# A helical minibinder against a DUF6504 domain-containing protein

An arginine stood out on one strand of the target site, offering both a charged tip and a long stem for a binder to rest against. Beside it lay a small hydrophobic patch bordered by more charged residues. The target was a DUF6504 domain-containing protein from Arthrobacter mobilis, and the binder was a 90-residue helical minibinder.

Target sequence: MTAMMQETTTAALDEPAEIRFGARGEPLAVRWRDRVWPVAGEVQHWFGRRPWWKAGLPGGRGRASLVETEFWRLPVRAAATSPLRTLELCRDPRTEGWRLAKVTDAA

Starting binder: PSLPERRLLLLRRIRDAIGQVEDTIERYEREDGRRYGRAIRELRAVLRSLKRLLREVEAMPGMNAEQLFQAIYEFVSLVFDAADAVRAAQ

Here is the predicted structure of the unmutated complex.
Amino acid sequence: MTAMMQETTTAALDEPAEIRFGARGEPLAVRWRDRVWPVAGEVQHWFGRRPWWKAGLPGGRGRASLVETEFWRLPVRAAATSPLRTLELCRDPRTEGWRLAKVTDAA
Amino acid sequence: PSLPERRLLLLRRIRDAIGQVEDTIERYEREDGRRYGRAIRELRAVLRSLKRLLREVEAMPGMNAEQLFQAIYEFVSLVFDAADAVRAAQ
């Protein structure tokens, strides 16, 4: 367990989630599995490219198979004393909502 | 950021949310108050809760981490309630 202080556990997922943003565009919290997870640290925001079949879009043969997708990586907490949990979410173009793509737990 | 800095940030966020909810209620009343009646009622309940939370946080300049987290949790839950009310009205 020498890596316990630095060890993380990452799970890949594909579940619906909601992000609520403040008036200035900052992410405030995620709702996932009917629970609210307040943002509790520095956020990351980027646009990446995903295969269209992972984005839930109709396939396009003969064209670029990647679509630009919005991502957030949000450190969240369940309670004031809980370890941080990092949620990575991507935009769901079908619903204009969000999908939880990864969860990383601190040890 | 320090606990006092995080509290001030929360206060700003609550005040911003109050303004946004007030603006939404006003817009719905102007457009069609009967059509948006349920949404207006739900948003007014959220608004009352936001204003109560604002007073509570303002009254505690020395909040500890647990108190601050609970206030943040209540705040973000109210933001989701407002968003749900708006979504249901579409």

In the starting model, binder helix 3 lay across the target's strands, touching that arginine, R20, and the patch formed by L28, A29, V30, V36 and P38. Helix 1 met the target loop carrying A23, R24 and E26. All structures and effects on binding were computed predictions, and none was measured. Each round made one mutation in the best design so far.

## Helix 3 along the target's strands

Round 1 made R87P near the end of helix 3, where the binder's arginine formed a salt bridge with target E18 and sat close to the like charges of R20 and R31. The mutation was worth a look because it severely impaired predicted binding, and it was dropped. The variant could not be placed reliably on the target. Proline cannot form the salt bridge and tends to disrupt helices, and either effect may have mattered.

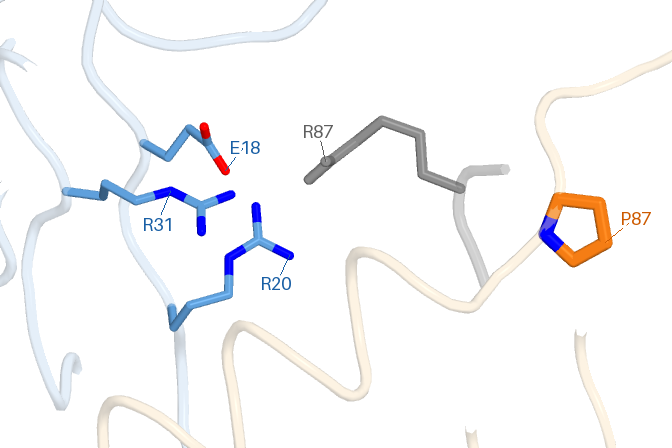
R87P laid onto the earlier pose, with the old side chain in gray, the new one in orange, and target E18, R20 and R31 in blue. Dashes in these pictures mark polar contacts in a single prediction; the description keeps to bonds found in a majority of the models.

Round 2 tried F80S. The binder's phenylalanine lay against target E18, R20, A29, V30, R31 and V36. Serine yielded a binder predicted to grip far less firmly, so F80 stayed. No dependable complex emerged, probably because a small polar side chain left uncovered the surface that the ring had buried.

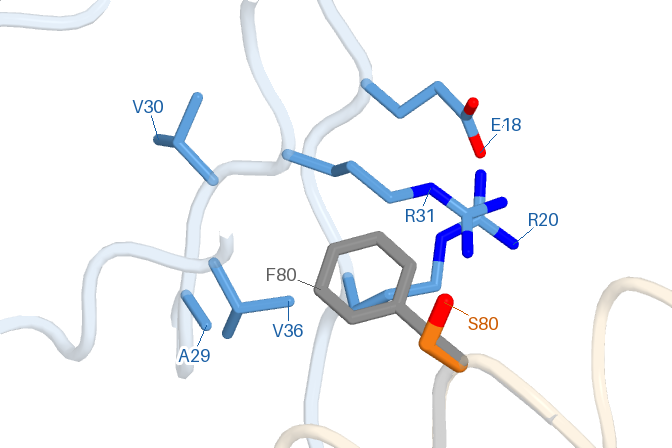
F80S laid onto the earlier pose, among target E18, R20, A29, V30, R31 and V36.

Round 3 made E66R at the start of helix 3, where the glutamate only grazed target A80. The predicted change in binding was essentially nil, and E66 was retained. Arginine grazed the same alanine, which suggested that charge mattered little at this edge.

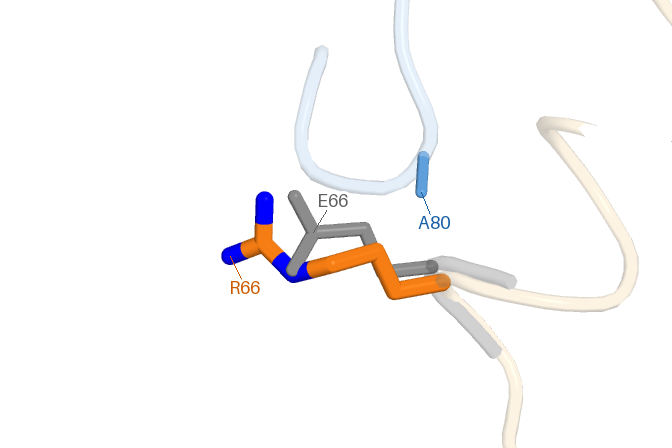
E66R beside target A80.

Round 4 tested F80L, replacing the ring that lay between target R20, R31 and V36 with a branched aliphatic group. Introducing it sharply lowered predicted affinity, and it was set aside. The binder's placement became uncertain. Hydrophobic character alone was apparently not enough here, as leucine is smaller than phenylalanine and lacks its flat face.

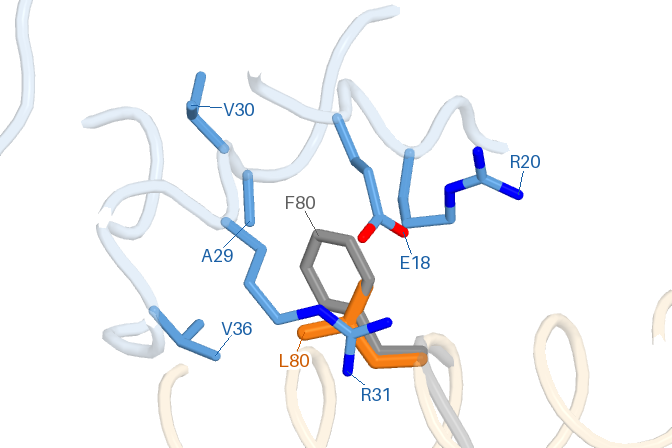
F80L superimposed on the earlier pose, with target E18, R20, A29, V30, R31 and V36.

Round 5 put a flexible, sulfur-bearing chain in place of the same ring over target A29 and V30, with F80M. It merited attention because it greatly weakened modelled binding, and F80 again stayed. There was no trustworthy pose to inspect, but methionine's adaptability seemed no substitute for a broad, rigid ring.

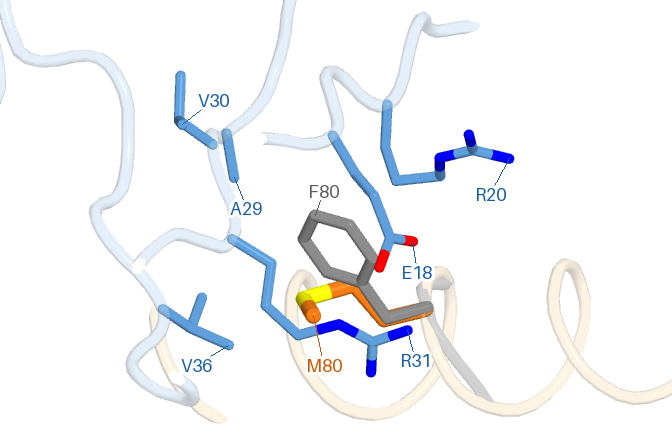
F80M laid onto the earlier pose, with target E18, R20, A29, V30, R31 and V36.

Round 6 made Y73I, where the binder's tyrosine rested on target V36 and P38. The resulting binder was predicted to hold the target more firmly and became the best design so far. Isoleucine touched only P38, and binder V76 lost its own contact with that proline. These losses did not explain the gain, though a side chain smaller than tyrosine may have let the helix settle more comfortably.

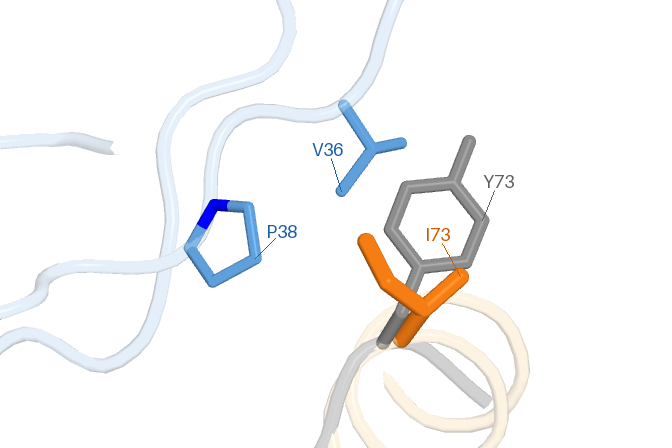
Y73I next to target V36 and P38.

Round 7 added A83D to the design carrying I73, at an alanine that lay against target R20. The computed change in binding was an increase, and both mutations were carried forward. Aspartate kept the contact with R20 and added a salt bridge to it, the likely source of the gain. Elsewhere, binder R13 stopped packing against target E26 while keeping their salt bridge, and binder V76 lost touch with target L28.

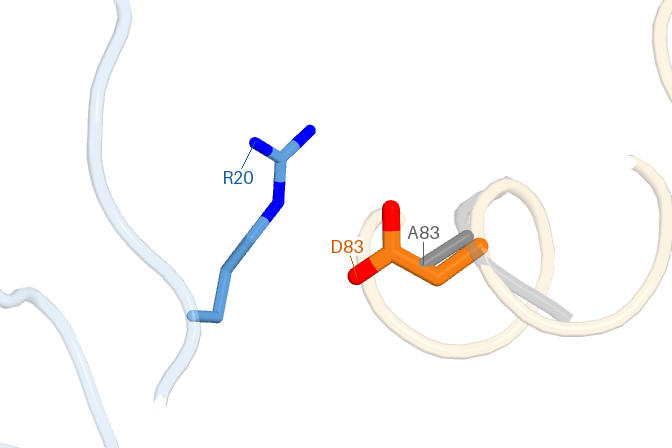
A83D beside target R20.

Round 8 tried I73H, replacing the isoleucine that sat on target P38. Introducing histidine kept predicted affinity about level, so I73 remained. Histidine still touched P38 and made a hydrogen bond to the backbone of target V36. Binder R13 and E66 gained packing against target E26 and A80, respectively, while binder I72 lost its contact with P38. These changes may have balanced out, and both residues that outperformed tyrosine here were smaller than it.

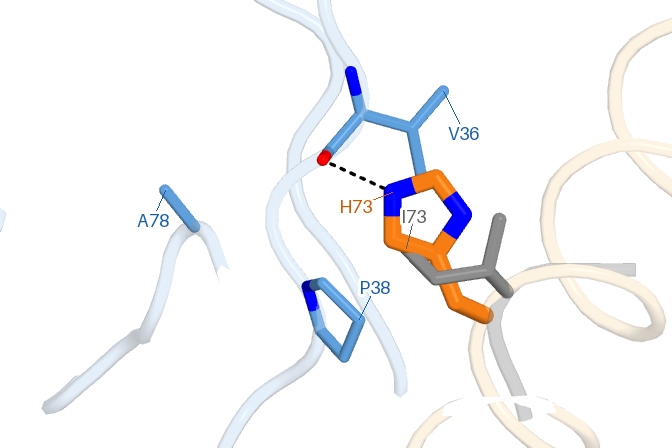
I73H with target V36, P38 and A78.

Round 9 made V79E one turn from binder D83, at a valine that also leaned on target R20. It deserved a look because it badly impaired predicted binding, and it was discarded. Glutamate lay against R20 and formed a salt bridge with it, and binder F80 regained a contact with target E18. On helix 1, however, R12 lost its packing against target R24, and D16 lost both its contact with A23 and its salt bridge to R24. Another acid beside R20 may have shifted the binder at the expense of its hold on the loop.

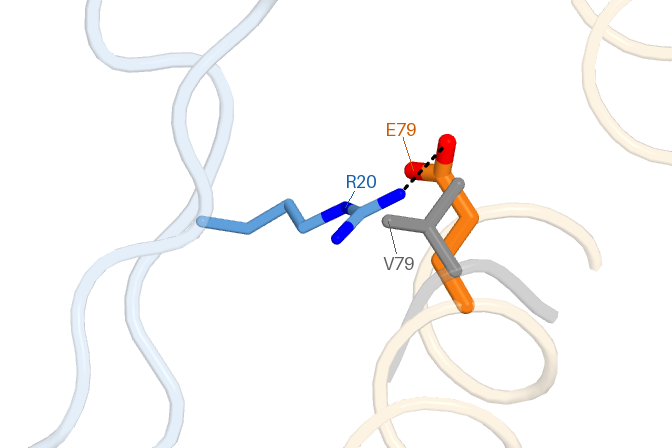
V79E beside target R20.

## The rim of helix 1 and the surface of helix 2

Round 10 tested Q20L on helix 1, where the binder's glutamine by then only brushed target R20 and A23. Leucine gave a binder expected to grip much less firmly, and Q20 was kept. The new side chain made no lasting contact with the target. Such light contacts did not account for so large a loss.

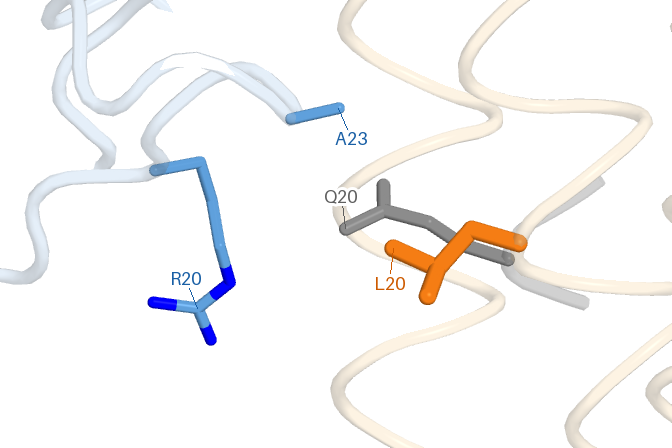
Binder Q20L near target R20 and A23.

Round 11 made R38E on helix 2, at an arginine with no persistent target contact. The modelled change in binding was negligible, and the mutation was not adopted. Glutamate did not engage the target either, so the position was probably too remote for its charge to matter.

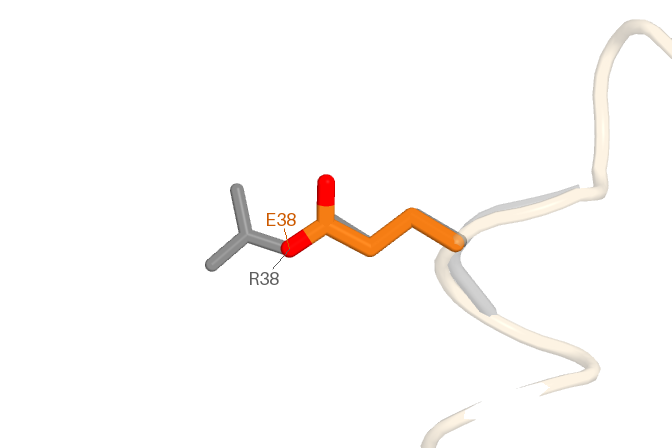
Binder R38E, with no target residue near enough to be drawn.

## The hydrophobic patch and the neighbouring loop

Round 12 tried F80K, with the binder's ring now resting on target R20, A29, V30, R31 and V36. Introducing lysine lowered predicted affinity steeply, and F80 was retained. The variant had no convincing pose. Besides removing the ring, lysine would have placed a positive charge between target R20 and R31, a plausible further penalty.

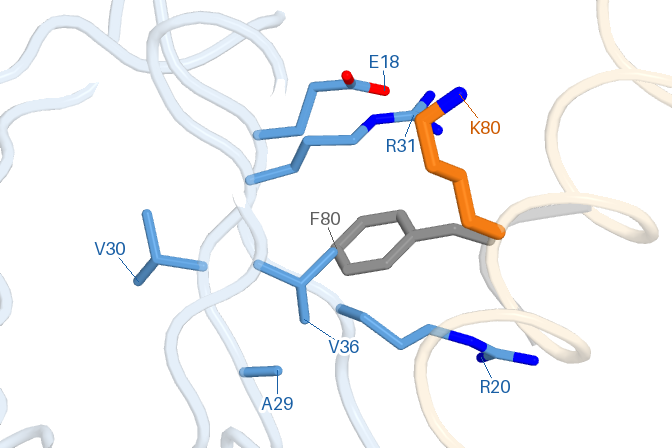
F80K laid onto the earlier pose, among target E18, R20, A29, V30, R31 and V36.

Round 13 made F75Y on helix 3, adding a hydroxyl to the ring that packed against target L28. It was notable for strongly impairing predicted binding, and it was dropped. Tyrosine still touched L28, so the contacts offered no explanation. One possibility was that the hydroxyl was partly buried without a hydrogen-bonding partner.

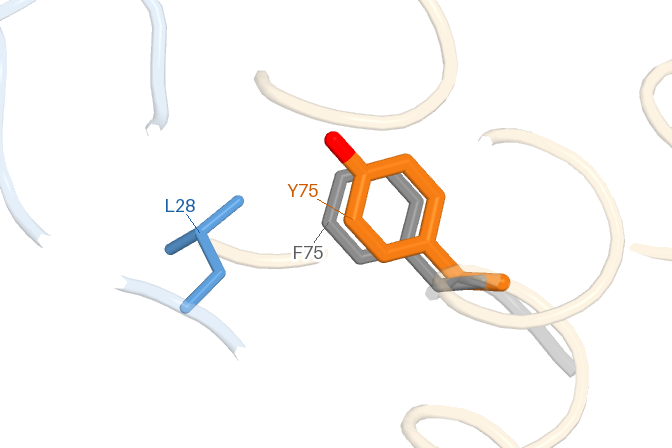
F75Y against target L28.

Round 14 tested D16Y on helix 1, where the aspartate touched target A23 and formed a salt bridge with R24. This yielded a binder predicted to hold less firmly than the best design so far, and D16 stayed. Tyrosine kept the A23 contact, but the salt bridge disappeared, as did the packing of binder R12 against R24. The looser hold on that arginine was the likely cause.

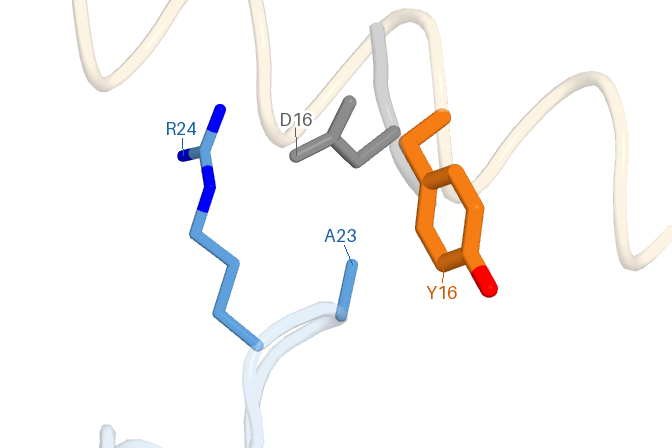
D16Y beside target A23 and R24.

Round 15 made S77A on helix 3, at a serine that just reached target V36. The predicted change in binding was a decrease, so serine was kept. Alanine made no stable target contact. It usually suits a helix better than serine does, and the loss of so faint a contact did not clearly explain the result.

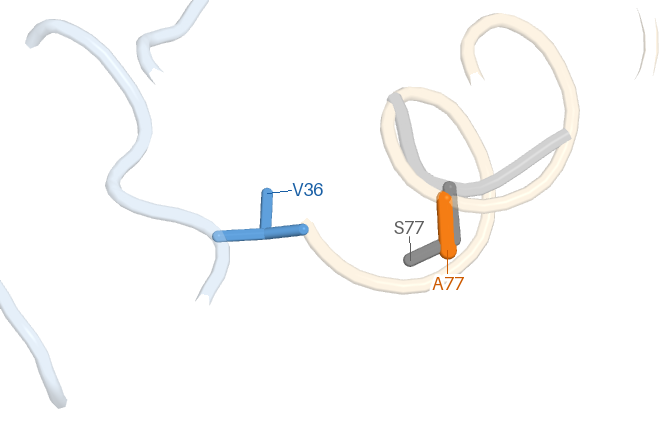
Binder S77A near target V36.

Round 16 tried Q20I, at the binder glutamine that skimmed target R20 and A23. Introducing isoleucine greatly reduced computed affinity, and it was not kept. It packed against A23, and binder R13 regained packing against target E26. Meanwhile, binder F80 lost contact with target V30, and binder R87 came close to the like charge of target R20. Since leucine had also fared badly, this position may have needed a polar side chain to keep the binder well seated.

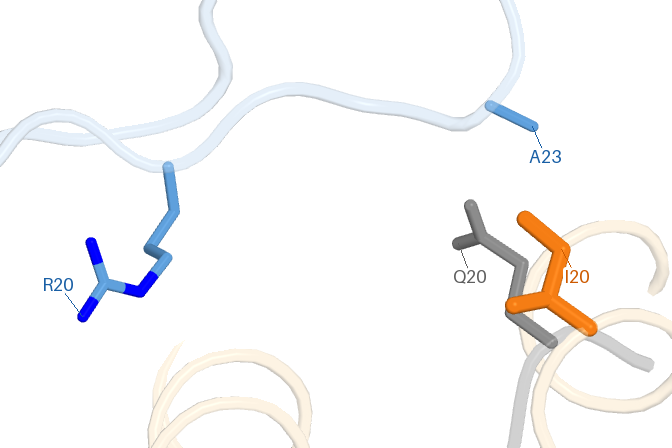
Binder Q20I near target R20 and A23.

## The interface as a whole

The best design overall carried Y73I and A83D. It was predicted to bind far better than the starting design, and its interface was modelled with confidence.

Final binder: PSLPERRLLLLRRIRDAIGQVEDTIERYEREDGRRYGRAIRELRAVLRSLKRLLREVEAMPGMNAEQLFQAIIEFVSLVFDADDAVRAAQ

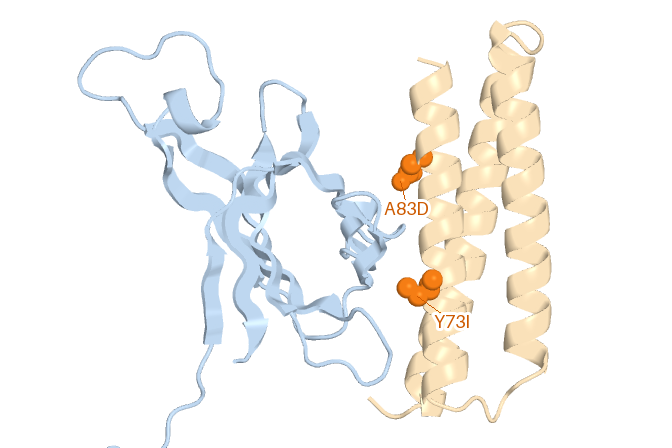
The final complex, with the target in pale blue, the binder in pale orange, and the side chains changed by Y73I and A83D as orange spheres.

The predictions favored a hydrophobic face on helix 3 centred on F80, whose ring covered target A29, V30 and V36 between R20 and R31. Serine, leucine, methionine and lysine all fell far short there. Phenylalanine was also preferred to tyrosine at binder position 75, against target L28, and valine to glutamate at 79, against R20. At 73, beside target P38, isoleucine or histidine served better than the bulkier tyrosine. Binder F69, I72 and V76 completed this face but were not varied.

Around that face, the favored design paired charges: binder D83 with target R20, D16 with R24 and R87 with E18, along with the untested pairs of binder R13 with target E26 and D84 with R31. The predictions also favored keeping the polar binder residues Q20 and S77, light as their contacts were. They argued against proline at binder position 87, branched hydrophobic residues at 20, and an extra salt bridge gained at the cost of helix 1's hold on the target loop.